Designing a minibinder against actinorhodin polyketide dimerase

Target, actinorhodin polyketide dimerase: MSLDSRTFRKALGSFASGVTVITAIDPRVGQPVGVTVSAFSSLSLDPPLVLFCLGRTGSCVSGIEAAGRFAVNILADDQREISGRFAGPVEDRWRGLDWVALSGGSPGLPGALTVLECTLTRTVEGGDHLIFIGEVETIQSREGARPLIYQCGAYLDLPATTP
Starting minibinder, the first baseline: GKDMEFDDFADAVVDLLDELKDEGYIVNYKKAPGTPGFPADSLYLYVYDKEDGKTRYALYVNENDDYDYEEVEEQIREAVR

The two are predicted to dock like this:
């Protein structure tokens, strides 16, 4: 690869995105795992598929694979702390955090804009990352919530709505 | 003072936290290199109360922020007091 990593990452940062937290229960230890991900995309309507990407050495990779299920928690604009929490040290992610078990058992994060509970259908190699593909089984959305947006290394403040 | 490069700032903070951890304080941190999805090099840190385990200080900072080592050091030392 001849592209400079910092130049490449900066260019990618110009593409504004939402922020998700991927959550699962690692069945090997019976504990929740979770990680903040902006590399999320819709994939298919029939069947209803989404994808997200994690670095191969990410702390949650083996737990999500072992679970075979996960939730996508699309964050609301008042959840910057949640975004930072699940990007930070693994040991601190669930400390003192309320969460609910979704119908399929995956953790749901209260306050999320949208929660998708999925079965993991496929993992695909993509360089130093893995693509996780999931089939969406249930959807919950919070009316009136606005998304958390990330661009150019920063969270964006959305324009105020009219009073 | 003069602006530090982010790597130097993060290394200095990590050195302080490692020293405090060796002294028995309850601290944790993560240096996260940029990724395609979160392109800024970042530092996350936490300082907890030794007796009740509650968070005394938490910081997320990245290379695009207006970071200052002396300010962060002061906050960490106040949090472990």
């Amino acid at each position: 690869m001849s592209l400079d990593s910092r130049t490449f990452r900066k260019a990618l940062g110009s593409f504004a995105s939402g922020v998700t937290v991927i959550t699962a229960i690692d069945p090997r230890v019976g504990q929740p795992v979770g990680v903040t991900v902006s590399a999320f995309s819709s994939l298919s309507l029939d069947p209803p598929l989404v994808l997200f990407c994690l670095g191969r050495t990410g702390s949650c990779v083996s737990g999500i694979e072992a679970a075979g299920r996960f939730a996508v928690n699309i964050l609301a604009d008042d959840q910057r702390e949640i975004s930072g929490r699940f990007a930070g040290p693994v040991e601190d992610r669930w400390r003192g955090l309320d969460w609910v078990a979704l119908s399929g058992g995956s953790p749901g994060l209260p306050g999320a804009l949208t929660v998708l509970e999925c079965t993991l259908t496929r993992t695909v190699e993509g360089g130093d990352h893995l693509i996780f593909i999931g089939e969406v089984e249930t959807i919950q959305s919070r009316e009136g919530a606005r998304p958390l947006i990330y661009q150019c290394g920063a969270y964006l403040d959305l324009p105020a709505t009219t009073p | 003072g003069k602006d530090m490069e982010f790597d130097d700032f993060a290394d200095a903070v990590v050195d302080l936290l490692d020293e405090l951890k060796d002294e028995g304080y309850i601290v944790n941190y993560k240096k996260a290199p940029g990724t395609p999805g979160f392109p800024a090099d970042s530092l996350y840190l936490y300082v907890y109360d030794k007796e009740d385990g509650k968070t005394r200080y938490a910081l997320y900072v990245n290379e695009n922020d207006d970071y200052d080592y002396e300010e962060v050091e002061e906050q960490i030392r106040e949090a472990v007091r």

Every structure and every outcome described here is computed: the effects come from a structure prediction model's view of the interface, and no experiment has confirmed them.

1. Q: If G34D were adopted, would it be worth keeping for binding purposes? A: No, predicted binding declines with it, so the baseline stays as it was. G34 sits in a binder loop and makes only slight contact with the target's R9. The model cannot place D34 with confidence, so the contacts do not explain the decline. An acid near an arginine might look attractive on charge alone; perhaps this spot depends on glycine's small size and flexibility.

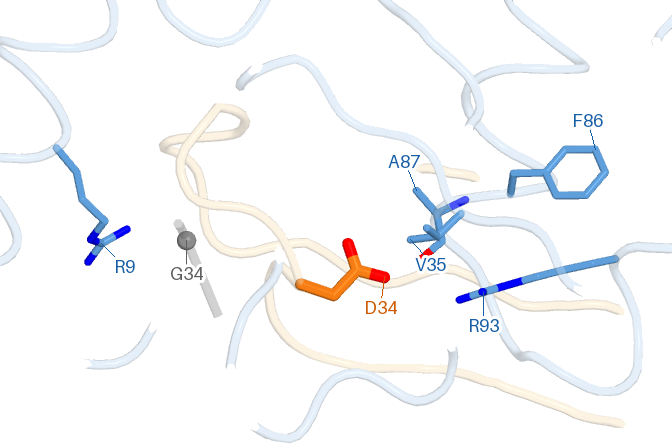
Close-up of G34D laid onto the earlier design's pose, with the old side chain gray, the new one orange and target residues R9, V35, F86, A87 and R93 blue. These views use one predicted model apiece and draw its polar contacts as dashes; some don't hold up in repeat predictions, and the text doesn't count them.

2. Q: If the K30Y variant were made, would it lose its grip on the target? A: Yes, its grip is predicted to loosen greatly, and K30 stays. This residue lies on the binder's first strand, where its side chain hydrogen-bonds to the backbone of the target's A87 and rests against G88 and P89, though its positive charge sits close to that of the target's R93. Tyrosine has no confidently modelled position here. A likely reason is bulk: a broad aromatic ring may not fit where a slender chain did.

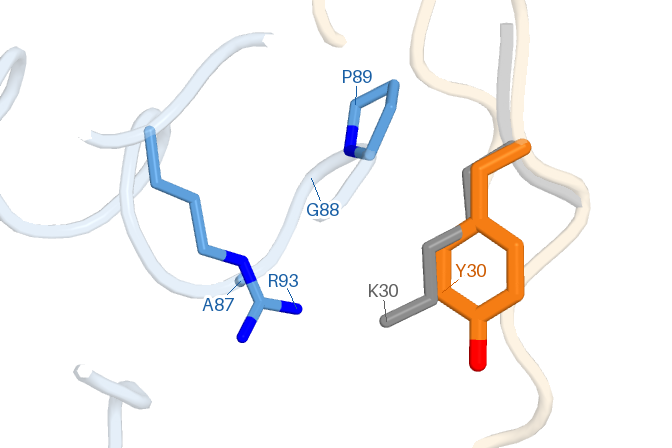
Close-up of K30Y laid onto the earlier design's pose, with target residues A87, G88, P89 and R93.

3. Q: Does the P36V/A58K variant show enhanced affinity over the baseline? A: Yes, predicted affinity is enhanced, and both substitutions are carried forward. In the loop, V36 keeps the contact P36 had with the target's H129. On the third strand, A58 had no lasting contact with the target, whereas K58 forms a salt bridge with the target's E81. Nearby, the binder's Y60 now touches the target's Y155. The new pairing of opposite charges is a plausible source of the gain, but the two changes came together and their shares cannot be separated here.

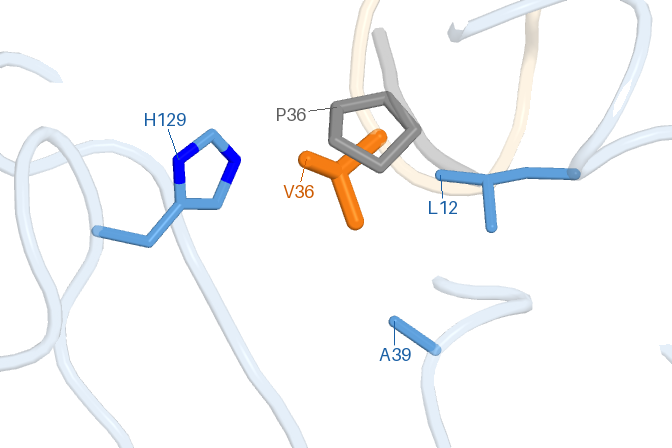
Close-up of P36V, with target residues L12, A39 and H129.

4. Q: Does Y46W/G53S improve binding, or is it a liability? A: It's a liability, with a large predicted loss, and neither change is kept. On the second strand, Y46 packs against the target's P89 and D92; W46 turns to R85, G88 and P89 and gives up D92. In a loop, G53 loses its backbone hydrogen bond to the target's R95, and S53 merely grazes that residue. The binder's N28 also loses its hydrogen bond to E91, while V36 gains contact with L12. The lost polar contacts probably outweigh the gains, though which substitution does more harm is unknown.

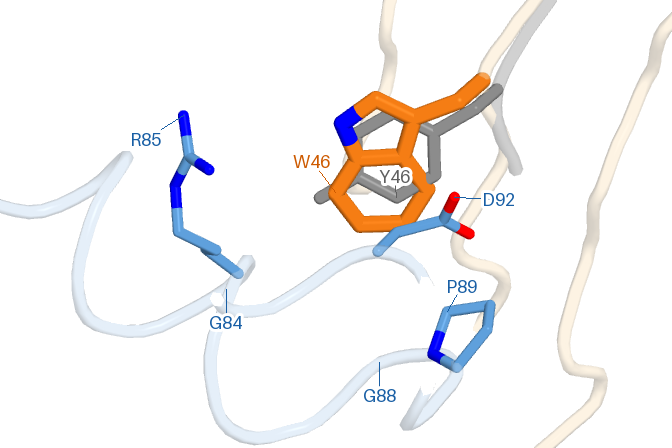
Close-up of Y46W, with target residues G84, R85, G88, P89 and D92.

5. Q: If F38I/Y48W were adopted, would it be worth keeping for binding purposes? A: No, predicted binding falls steeply, and the baseline is unchanged. F38, in the loop, packs against the target's T36, V37, S38 and Y150, while I38 has only faint contact in that area. On the second strand, W48 still covers the target's D92 and R95 but lacks Y48's hydrogen bond to D92. The binder's G53 and Y60 also lose their contacts with R95 and Y155. Less packing and fewer polar contacts fit the result, without showing which change matters more.

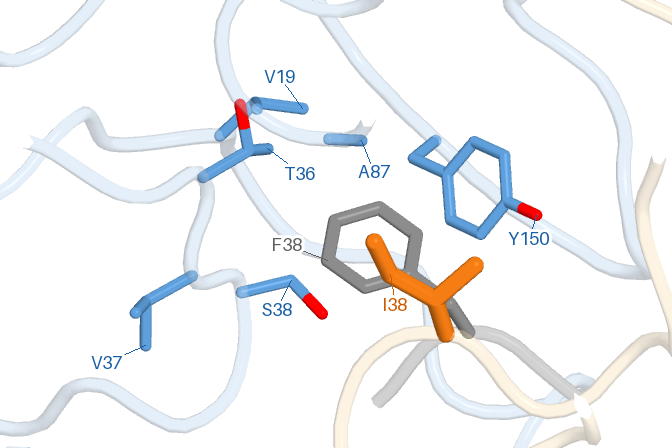
Close-up of F38I, with target residues V19, T36, V37, S38, A87 and Y150.

6. Q: If the F38L/Y48F variant were made, would its hold on the target weaken? A: Yes, the model expects a much weaker hold, so both substitutions are dropped. L38 keeps the target's T36 and Y150 but loses V37 and S38. F48 keeps its packing on D92 and R95 but, without tyrosine's hydroxyl, cannot make the hydrogen bond to D92. G53's backbone bond to R95 goes too. The missing hydroxyl is a reasonable suspect, but the smaller side chain at 38 may share the blame.

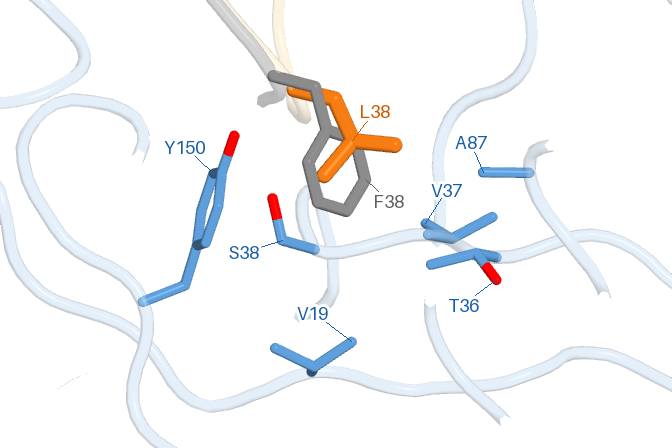
Close-up of F38L, with target residues V19, T36, V37, S38, A87 and Y150.

7. Q: Does the F38V/E63F variant show enhanced affinity over the baseline? A: No, predicted affinity is greatly diminished, and neither change survives. V38 is smaller than phenylalanine and only skims the target's S38 and Y150. In another loop, E63 forms a salt bridge with the target's R6, while the uncharged F63 finds no lasting partner. P39 gains contact with G13, but Y60 loses Y155. Lost packing and a lost charge pair both point the same way, so the damage cannot be divided between them.

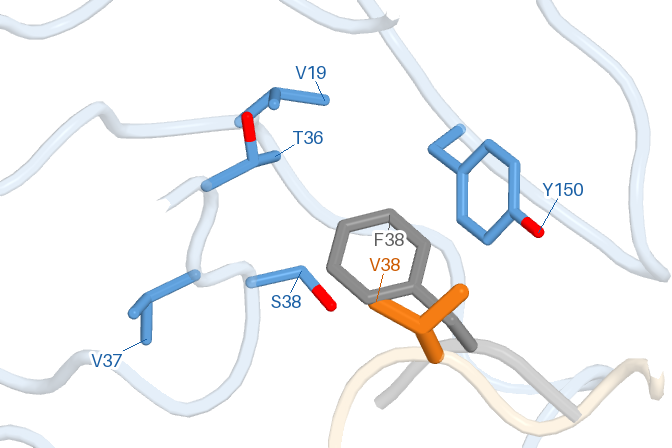
Close-up of F38V, with target residues V19, T36, V37, S38 and Y150.

8. Q: Does K58F improve binding, or is it a liability? A: It's a liability, and a large one by prediction; K58 remains. The lysine's salt bridge with the target's E81 disappears, and F58 packs against E81 and G84 instead. This substitution was made alone, so the effect belongs to position 58. The likely reason is that a greasy ring is a poor substitute for a positive charge beside an acid.

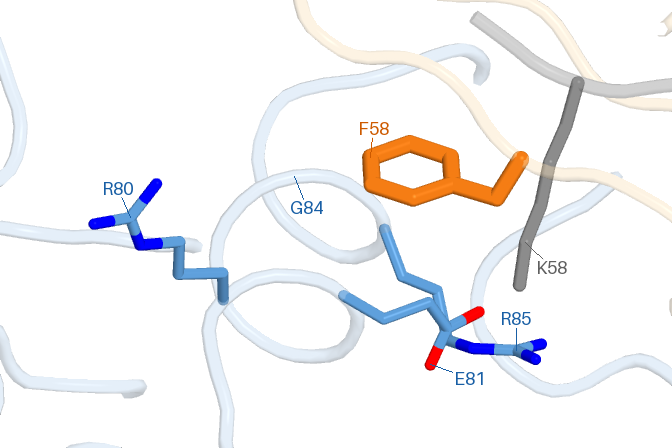
Close-up of K58F, with target residues R80, E81, G84 and R85.

9. Q: If G37D were adopted, would it be worth keeping for binding purposes? A: Yes, predicted binding improves with it, and D37 joins the baseline. G37, in the loop, offers only a backbone hydrogen bond to the target's S38. D37 keeps that bond, and its side chain adds hydrogen bonds to S38 and to the backbone of S38 and A39, along with packing on V37, S38 and A39. Elsewhere, V36 reaches L12, and Y60 swaps Y155 for E81 and R85. The added polar contacts are the probable reason for the gain.

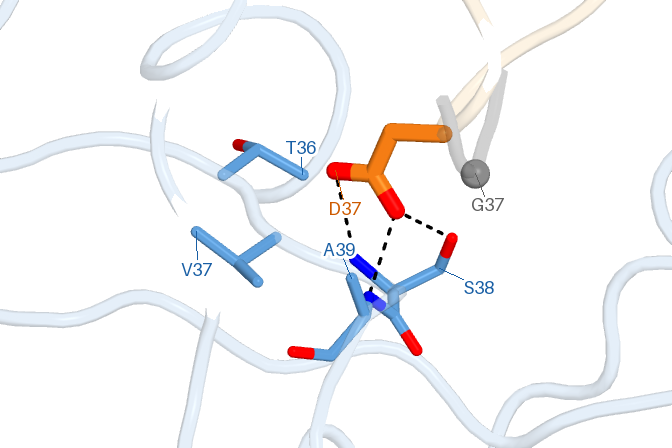
Close-up of G37D, with target residues T36, V37, S38 and A39.

10. Q: If the I26P variant were made, would it lose its grip on the target? A: No, its predicted grip stays about the same, and I26 is retained. This first-strand residue has no lasting contact with the target, either as isoleucine or as proline. That distance from the interface probably explains the flat result.

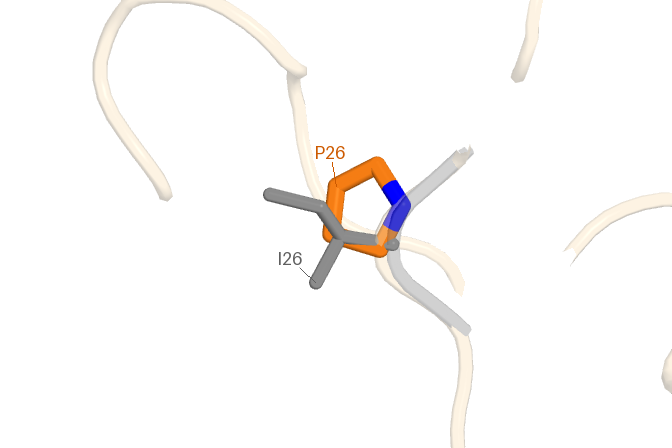
Close-up of I26P, where no target residue is close enough to be drawn.

11. Q: Does the K30M/F38L variant show enhanced affinity over the baseline? A: Yes, enhanced by prediction, and both substitutions are carried forward. M30 gives up the lysine's hydrogen bond to A87 but keeps its packing on G88 and P89, and no longer puts a positive charge near the target's R93. L38 keeps only Y150 of the contacts F38 had. Meanwhile P39 gains G153 and Y44 gains P89. One inference is that a slim, uncharged side chain suits position 30, which would also fit the poor showing of bulky Y30. What L38 contributes is unclear, since it arrived with M30.

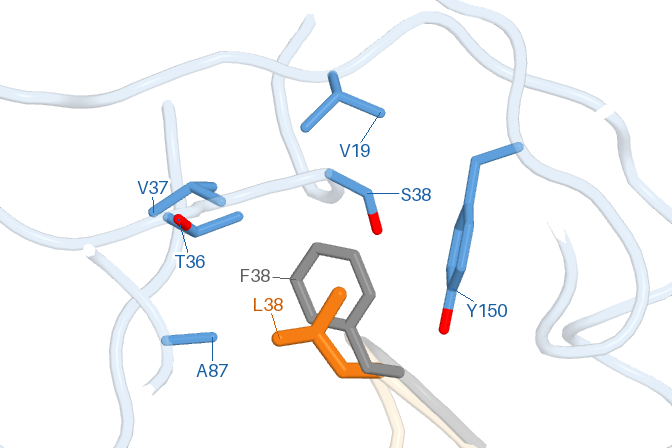
Close-up of F38L, with target residues V19, T36, V37, S38, A87 and Y150.

12. Q: Does N28Q improve binding, or is it a liability? A: It's a liability, with a large predicted drop, so N28 stays. On the first strand, N28 hydrogen-bonds to the target's E91 and D92 and packs on P89. Q28 keeps E91 and P89 but only packs against D92. Y48 gains a hydrogen bond to R95 and Y60 touches Y155, yet G53 loses its bond to R95 and Y60 loses E81. The extra length of glutamine may disturb a closely fitted polar contact.

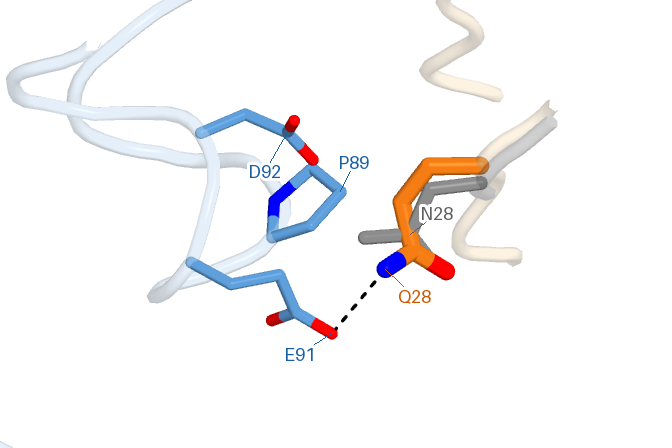
Close-up of N28Q, with target residues P89, E91 and D92.

13. Q: If D37N/Y46K were adopted, would it be worth keeping for binding purposes? A: No, predicted binding declines sharply, and D37 and Y46 both remain. N37 still hydrogen-bonds to the backbone of S38 and A39, and adds C53, but loses its bond to the S38 side chain and its packing on S38 and A39. K46 loses Y46's packing on P89 and D92 and brings a positive charge close to the target's R85. That repulsion is a plausible cost, though the pair cannot be untangled.

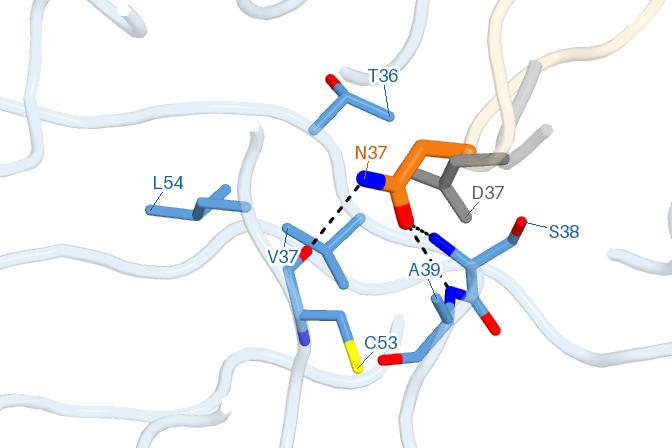
Close-up of D37N, with target residues T36, V37, S38, A39, C53 and L54.

14. Q: If the V36I/Y48R variant were made, would its grip on the target slacken? A: Yes, considerably, according to the model, and neither substitution is kept. I36 holds L12 and H129 but loses F8. R48 forms a salt bridge with the target's D92, yet its charge also sits near that of R95. N28 loses P89, and D37 loses its packing on S38 and A39. Repulsion from R95 may offset the new salt bridge, but the larger side chain at 36 could matter as well.

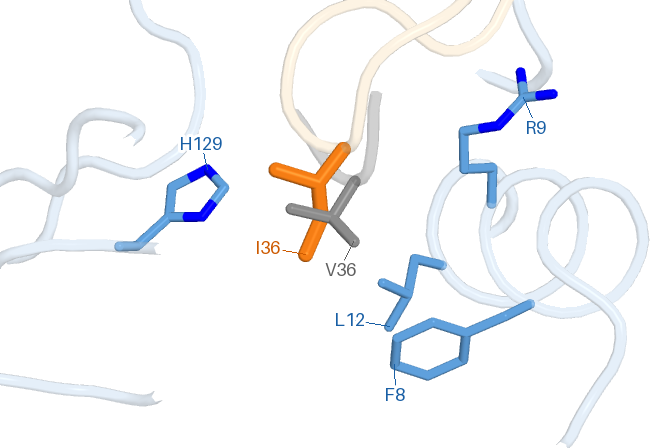
Close-up of V36I, with target residues F8, R9, L12 and H129.

15. Q: Does the G34N variant show enhanced affinity over the baseline? A: No, predicted affinity is much diminished, and G34 stays. As with D34, the model has no settled position for the new side chain, so contacts offer no explanation. Since an acidic and a neutral side chain both fare poorly here, the inference that this loop needs glycine itself gains some support.

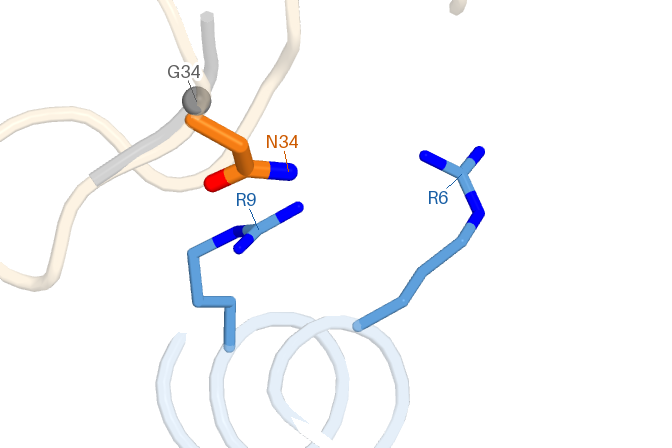
Close-up of G34N, with target residues R6 and R9.

The best design overall carries P36V, A58K, G37D, K30M and F38L, and its predicted binding is far better than the starting design's.
Final design: GKDMEFDDFADAVVDLLDELKDEGYIVNYMKAPGTVDLPADSLYLYVYDKEDGKTRYKLYVNENDDYDYEEVEEQIREAVR

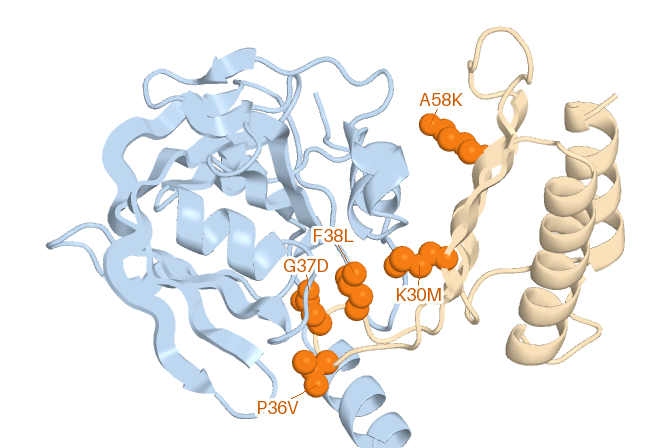
The whole final complex, with the target pale blue, the binder pale orange and the side chains that differ from the start shown as orange spheres.

Q: What does this target want from a binder? A: The predictions favor a loop, residues 34 to 41, that keeps glycine at 34, a compact valine at 36 and an aspartate at 37 to hydrogen-bond with the target's S38 and A39. D41 also pairs with R6 and R9, though it was never varied. Position 38 is less settled: leucine sits in the best design, but isoleucine, leucine and valine all fared badly earlier, each alongside another change. On the strands, the predictions favor N28 for E91 and D92, a slim uncharged side chain at 30 beside G88 and P89, and a lysine at 58 to meet E81. Tyrosines at 46 and 48 look worth keeping, as does E63 opposite R6, though their replacements were tested only in pairs. What to avoid is bulk at 30, loss of the positive charge at 58, and, more tentatively, new positive charges near R85 and R95.